Engineer: How does an antibody grip a surface that mixes charged side chains, exposed strands and a flexible, glycine-rich loop? That is the problem at this site on a SUI1 domain-containing protein.

The target sequence is: MPPQQQTAYLHRESGGRGGKVVSVVKNLILTEEDMKALAKKLKQECGTGGTVKDGMIEIQGEHRQRMAEVLRKLGYKVKIAGG

The starting Fv is: VH: EVQLVESGGGLVQPGGSLRLSCAASGFIFSIDGMNWVRQAPGKGLEWVGEIGSSSKSGTTHYAESVKGRFTISRDDSKNSLYLQMNSLKTEDTAVYYCARLGYDFYDDDDPYEYGQPWGQGTTVTVSS VL: DIVMTQTPLSLSVTPGQPASISCKSSQSLVDDEGVNLLNWVLQKPGQSPQRLIYEASNRASGVPDRFSGSGSGTDFTLKISRVEAEDVGVYYCMQSYGDRTFGQGTKLEIK

This is the structural model for those sequences.
């Protein structure tokens, strides 16, 4: 699905219970290849590690504002969530 | 509009079982973690447990007071959250709420949210 | 479990006067990015609870600016600059750093 036709949700997932804070991109409709390419770009732009899991992109740390900038430049609608 | 509606409450004897349901609408249910919270008559709020979204692989966590007796599940295709309660005790008597507790949504750095919805609750009475 | 302790447990306030509620946690609620995972929740008489404050100091949508949250680590405060009749109810702090837990609640009444 083209970026302009989908909304990316950026969630902050807490490091409580021994986990680290991650920034998660949800609600994507992309091929496996496009998902990996987007994840690589987000990791590069945020200067950190990350992974693709269950159709979502997890980026280590708090990077939702920068990730929103990148996604909007690519044409996505973006909603940022706390908590 | 965002709504959560609990059902399945009732009167049950100690040692019995009951299953509560929560129907969700007005938001993308599958991407949010969901919670059960209860309130005994005249008492404060007590968190019962949670189930994560798919980004947390649907992981569950429970309050110590219910661990081993209660099971939270969800069916994202039906926008539904469930609480299976087994081996019920009189101290489980409460109003049970489903709630989305962990997330406030912003749009374009605007600090507004779609709300942290709580249902109106369903009453469970455990009595001899 | 993280224990949340509220003081006072009851408040009686003349309309227009300020109110302040303290919440202390048994351990730090600060995550590894410096965010305090502390919420304030209000349950008005006969109603379901509703969130007032998230991440210690951010007002939820639709919450009047007379409500403010502050504090960090283990010590948090909810302030109401001018109490109104509609503010009556029970106020809870709730942490989301670990398995969620609530304070005991603070009942606010009009004097």
């Amino acid at each position: 699905m083209p970026p302009q036709q989908q909304t990316a949700y950026l969630h902050r997932e807490s490091g409580g219970r021994g986990g680290k804070v991650v920034s998660v991109v949800k609600n994507l409709i992309l091929t496996e290849e496009d998902m990996k390419a987007l994840a690589k770009k987000l990791k590069q732009e945020c200067g950190t590690g990350g992974t693709v899991k269950d159709g979502m992109i997890e980026i280590q740390g708090e990077h939702r504002q920068r990730m929103a900038e990148v996604l909007r430049k690519l044409g996505y609608k973006v909603k940022i969530a706390g908590g | 509009e965002v709504q959560l509606v609990e059902s399945g409450g009732g009167l049950v004897q100690p040692g019995g079982s009951l299953r509560l349901s929560c129907a969700a609408s007005g938001f993308i249910f599958s991407i949010d973690g969901m919670n059960w919270v209860r309130q005994a008559p005249g008492k404060g709020l007590e968190w019962v447990g949670e189930i994560g979204s798919s980004s947390k692989s649907g992981t569950t966590h429970y309050a110590e007071s219910v661990k081993g007796r209660f099971t939270i599940s969800r069916d994202d295709s039906k926008n539904s959250l469930y609480l299976q309660m087994n081996s019920l005790k009189t101290e489980d008597t409460a109003v049970y709420y489903c709630a989305r507790l962990g997330y406030d949504f912003y749009d374009d750095d605007d600090p507004y949210e779609y709300g942290q919805p709580w249902g109106q609750g369903t009453t469970v009475t455990v009595s001899s | 479990d993280i224990v949340m302790t509220q003081t006072p447990l009851s408040l009686s306030v003349t309309p227009g006067q300020p109110a302040s509620i303290s919440c202390k946690s048994s351990q730090s609620l600060v995550d590894d990015e410096g965010v305090n995972l502390l919420n304030w929740v209000l349950q008005k008489p006969g109603q379901s609870p509703q969130r007032l404050i998230y991440e210690a100091s951010n007002r939820a949508s639709g919450v009047p600016d007379r409500f403010s949250g502050s504090g960090s680590g283990t010590d948090f405060t909810l302030k109401i600059s001018r109490v109104e009749a509609e503010d009556v109810g029970v106020y809870y702090c709730m942490q989301s750093y670990g398995d969620r837990t609530f304070g005991q609640g603070t009942k606010l009444e009009i004097k």

Analyst: The structures and binding effects discussed here, however plausible, are computed rather than measured. Numbering is sequential along each chain. Binder residues carry VH or VL, and all others are the target's. Each step is compared with the template, the best design so far.

Engineer: Does VH I31->Y loosen the hold on the target?

Analyst: Yes, the predicted hold is far weaker. In CDR-H1, VH I31 rests against Y9, H11 and K26, and its backbone hydrogen-bonds to K26. The tyrosine variant cannot be placed reliably, so crowding by its ring is only a guess.

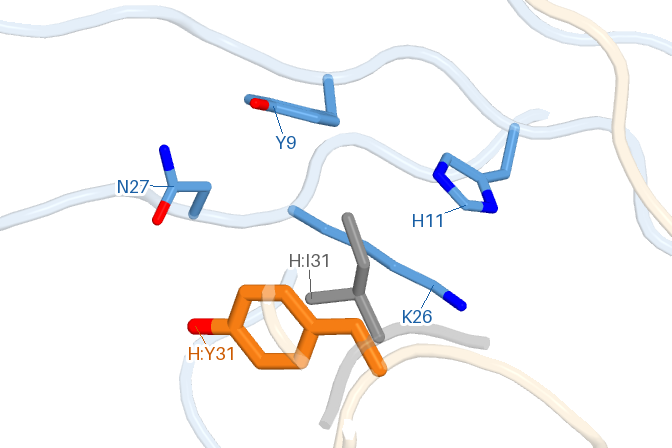
VH I31->Y near Y9, H11 and K26, with the old side chain gray, the new one orange and target residues blue. These views use one predicted model apiece and draw its polar contacts as dashes; a bond that most other predictions lack is treated as absent in the text.

Engineer: Imagine the template with only VL E33->A. How does its affinity compare?

Analyst: Predicted affinity is comparable, so the template stands. This CDR-L1 glutamate touches V21 and E62. Alanine keeps only V21, suggesting that the rest of the side chain adds little.

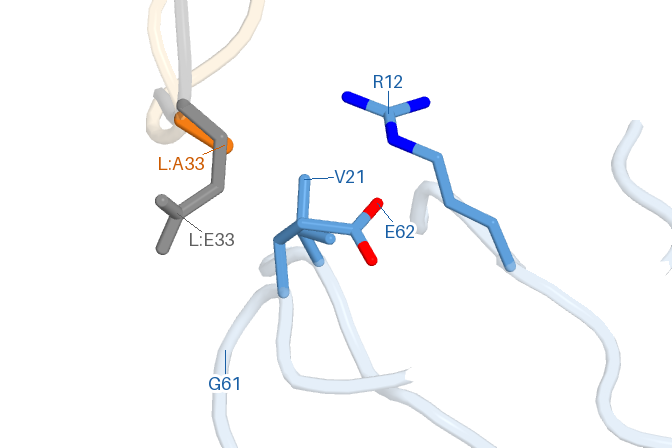
VL E33->A beside target V21 and E62.

Engineer: Which way does VH D110->E shift affinity?

Analyst: Neither way appreciably, as modelled. The CDR-H3 aspartate has no consistent partner here, and the longer glutamate only grazes K79. Aspartate stays.

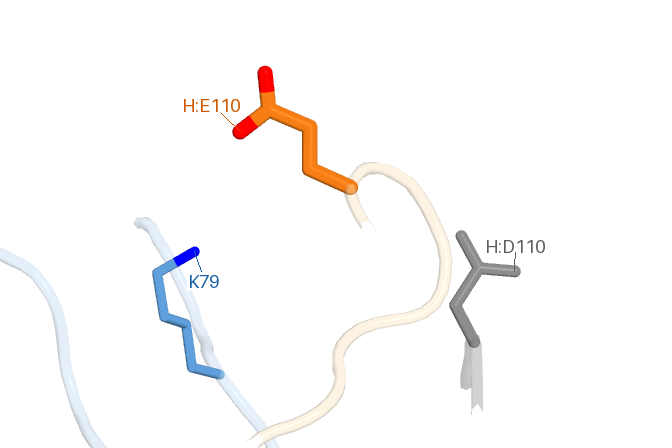
VH D110->E near target K79, with the old binder overlaid on the new pose.

Engineer: Is VH I31->E enhancing, reducing or neutral for affinity?

Analyst: Reducing, by prediction, so it is dropped. A charged group may be a poor substitute for isoleucine against Y9 and H11, even with K26 nearby, but there is no dependable structure to confirm that.

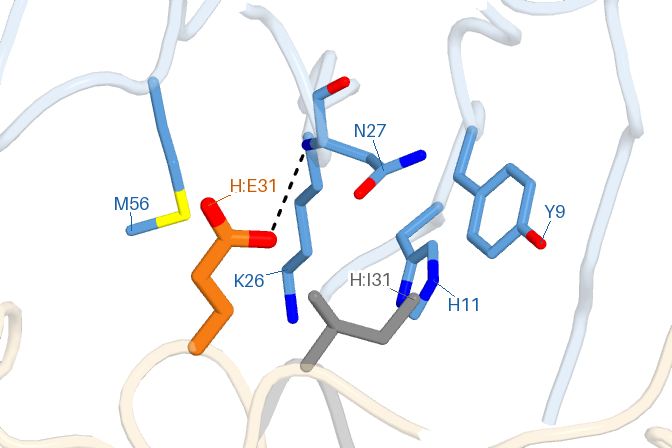
VH I31->E among target Y9, H11 and K26.

Engineer: Does VH E50->Q weaken binding?

Analyst: No, predicted binding looks unaffected. The neutral amide gives up the CDR-H2 salt bridge to R17, and VH H61 and VL G98 also lose that arginine. Meanwhile VL Y97 settles against it, and the like-charged VL R100 is no longer close, which may compensate. The template is unchanged.

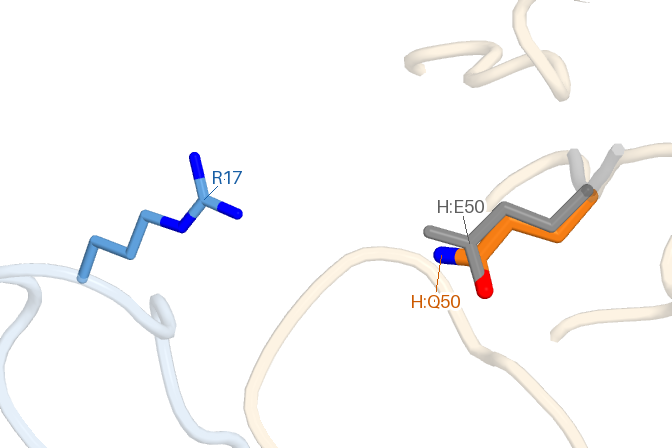
VH E50->Q beside target R17.

Engineer: Does VH I31->Q make a weaker binder?

Analyst: No, computed binding is about the same. Glutamine leaves Y9 and H11, keeps K26, touches M56 and hydrogen-bonds to the backbones of N27 and G55. VH D32 also gains a salt bridge to K26. New polar contacts seem to offset lost packing, and isoleucine stays.

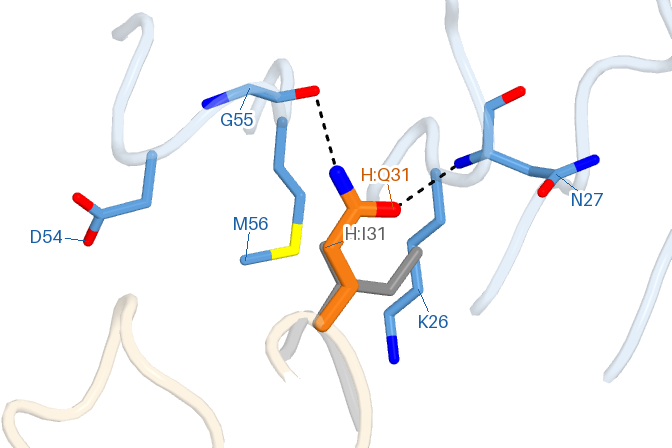
VH I31->Q near target K26, N27, G55 and M56, with the old binder overlaid on the new pose.

Engineer: Does VH D108->L reduce the hold?

Analyst: No, the modelled hold is essentially unaffected. This CDR-H3 aspartate only brushes R72, and leucine finds no lasting contact, so little seems to be at stake. The change is not kept.

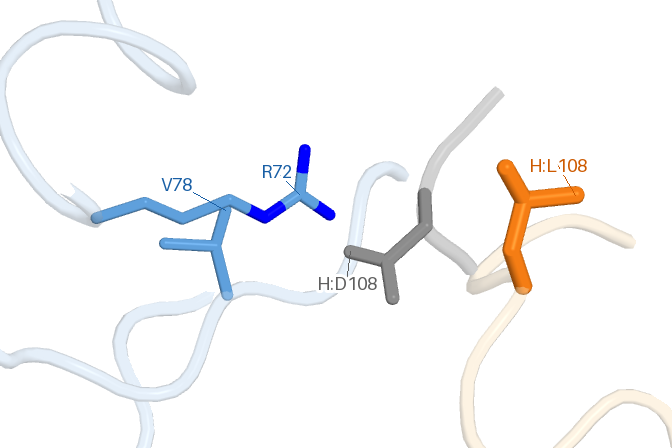
VH D108->L near target R72 and V78.

Engineer: Suppose the only difference is VH D32->Y. How does affinity compare?

Analyst: It is predicted to be higher, and this becomes the template. The CDR-H1 aspartate hardly reaches H11, whereas tyrosine lies against it, plausibly because a broad aromatic ring suits histidine. In CDR-H3, VH D110 gains a salt bridge to K79, and VH E113 touches and hydrogen-bonds to Y9. VL G98 loses its backbone bond to R17.

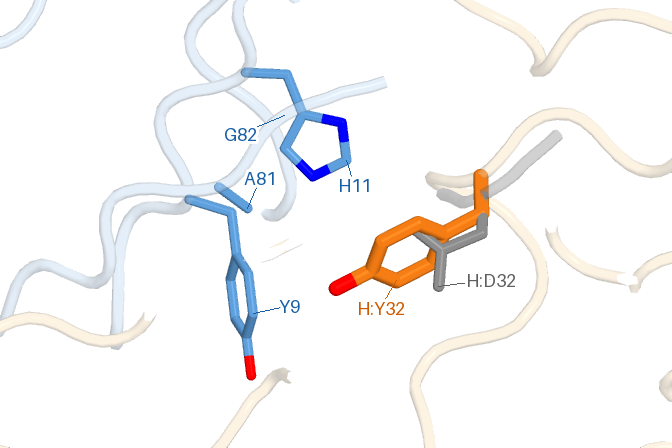
VH D32->Y beside target Y9 and H11.

Engineer: On this template, which way does VH I31->Q move affinity?

Analyst: Sharply downward in the prediction, so isoleucine keeps its place against Y9, H11 and K26. No trustworthy pose emerges. Glutamine's earlier arrangement includes a salt bridge from VH D32, which tyrosine cannot supply. That may be why the same change is tolerated in one background and costly in another.

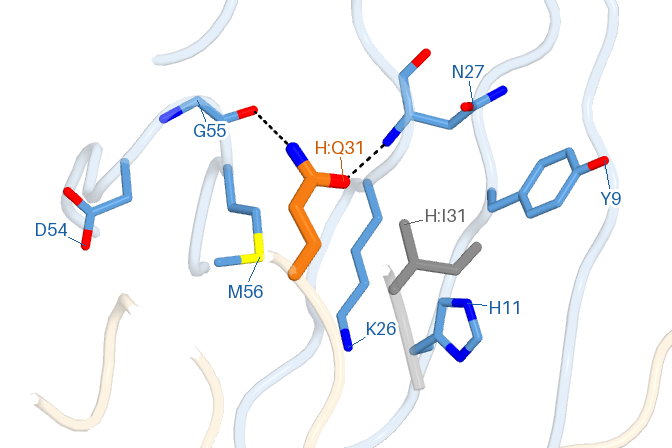
VH I31->Q among target Y9, H11, K26 and N27.

Engineer: How would you classify VL G98->M?

Analyst: As affinity-reducing in the model, so glycine stays. This CDR-L3 glycine only skims R17. Methionine reaches G16, but the salt bridge from VH E50 to R17 disappears, and VL D32 trades its V21 contacts for a backbone bond to G19. The added bulk appears to reseat the target loop unfavorably.

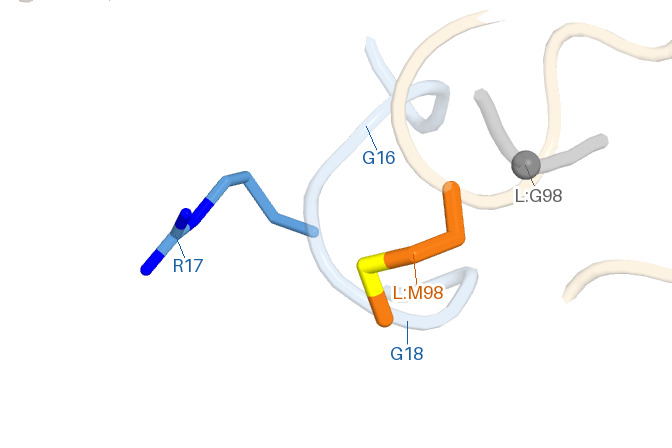
VL G98->M beside target G16, R17 and G18.

Engineer: Does VH Y32->N weaken binding?

Analyst: Yes, it is predicted to. Asparagine scarcely meets H11, although VH F105 gains contact with A81. Since a neutral amide also falls short, tyrosine's advantage over aspartate probably comes from its ring and not simply from removing a charge. Tyrosine stays.

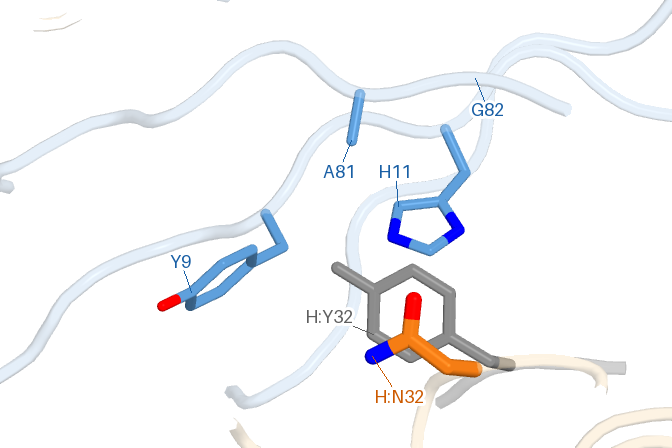
VH Y32->N near target H11 and A81.

Engineer: Is the binder weaker with VL D31->R?

Analyst: Yes, far weaker by prediction, and the change is discarded. The CDR-L1 aspartate forms a salt bridge with R12 and touches V21. Arginine would replace attraction with repulsion, a likely cause, though the variant's placement is too uncertain to show it.

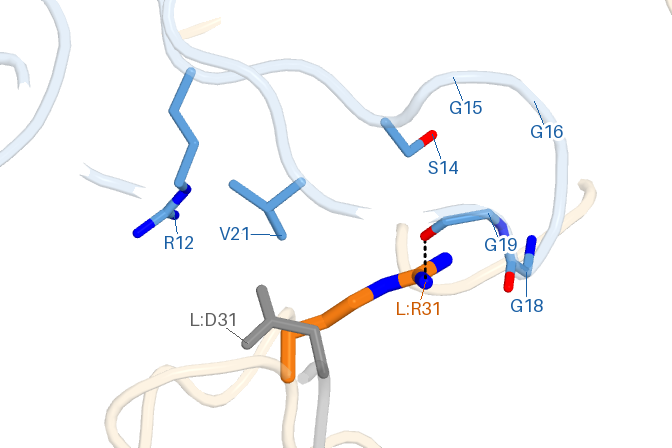
VL D31->R near target R12 and V21.

Engineer: Does VL D32->V loosen the grip?

Analyst: Yes, the expected grip is weaker, so aspartate stays. It lies against K20 and V21 and hydrogen-bonds to the V21 backbone. Valine keeps only the V21 packing, and VL E33 loses its bond to the E62 backbone. A new hydrogen bond from VH S55 to K26 apparently cannot make up for those losses.

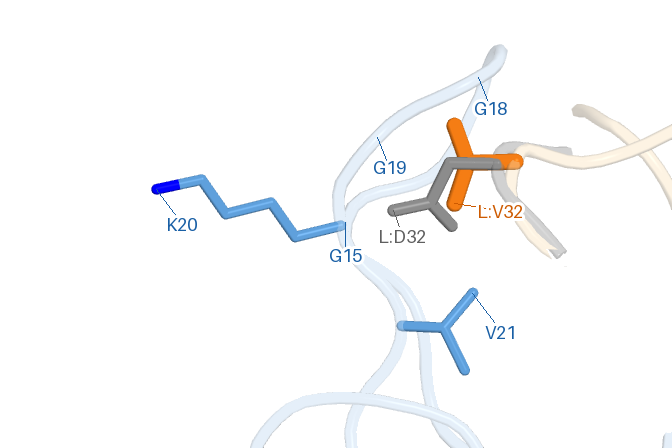
VL D32->V beside target K20 and V21.

Engineer: Picture the template with just VH Y106->I. Where does its affinity stand?

Analyst: Higher, as computed, and this becomes the template. In the preceding template, the CDR-H3 tyrosine makes only glancing contact with I80. Isoleucine forms a backbone-to-backbone hydrogen bond there, while VH F105 gains packing against Y9, K79 and A81. Beta-branched residues favor extended backbones, so isoleucine may help align this segment with the target strand.

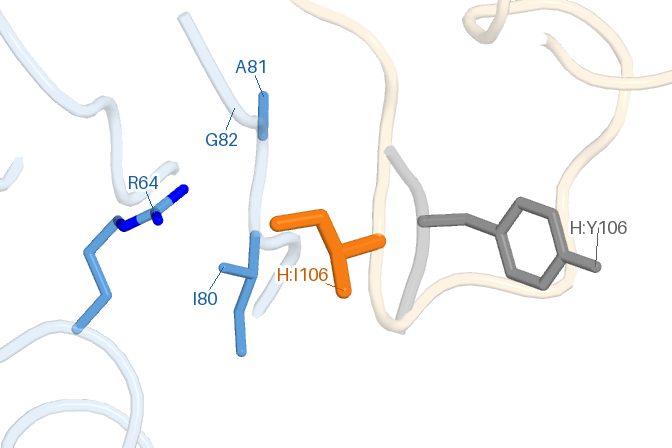
VH Y106->I near target I80 and A81, with the old binder overlaid on the new pose.

Engineer: With that in place, which direction does VH Y32->N take affinity?

Analyst: Steeply downward, the prediction says, so tyrosine is retained. Asparagine again hardly reaches H11, and now VH I31 and VH Y103 lose their contact with it too. The ring may help organize the whole cluster around that histidine.

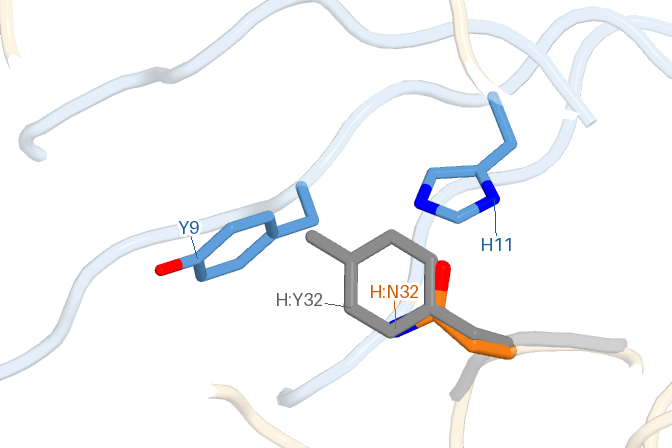
VH Y32->N beside target Y9 and H11.

Engineer: Which design is best overall?

Analyst: The one carrying VH D32->Y and VH Y106->I. It is predicted to bind far better than the start, with moderate confidence in the modelled interface.

Its sequence is: VH: EVQLVESGGGLVQPGGSLRLSCAASGFIFSIYGMNWVRQAPGKGLEWVGEIGSSSKSGTTHYAESVKGRFTISRDDSKNSLYLQMNSLKTEDTAVYYCARLGYDFIDDDDPYEYGQPWGQGTTVTVSS VL: DIVMTQTPLSLSVTPGQPASISCKSSQSLVDDEGVNLLNWVLQKPGQSPQRLIYEASNRASGVPDRFSGSGSGTDFTLKISRVEAEDVGVYYCMQSYGDRTFGQGTKLEIK

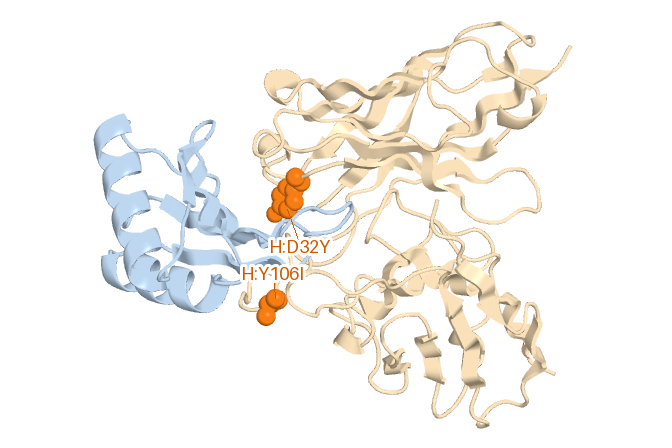
The whole final complex, with the target pale blue, the binder pale orange and side chains that differ from the start as orange spheres.

Engineer: What does this target want from a binder?

Analyst: The predictions favor close packing around Y9 and H11, with isoleucine at VH 31 and aromatic rings at VH 32, VH 103 and VH 105. They favor isoleucine at VH 106, whose backbone pairs with I80. They also favor aspartates at VL 31 and VL 32, facing R12 and the V21 backbone. Other acidic residues meet R17, R72 and K79, although the salt bridge from VH E50 looks dispensable in the starting design.

They argue against tyrosine or glutamate at VH 31, and against glutamine there once VH Y32 is present. They also disfavor small polar residues at VH 32, arginine at VL 31, valine at VL 32 and methionine's bulk at VL 98, beside the glycine-rich loop.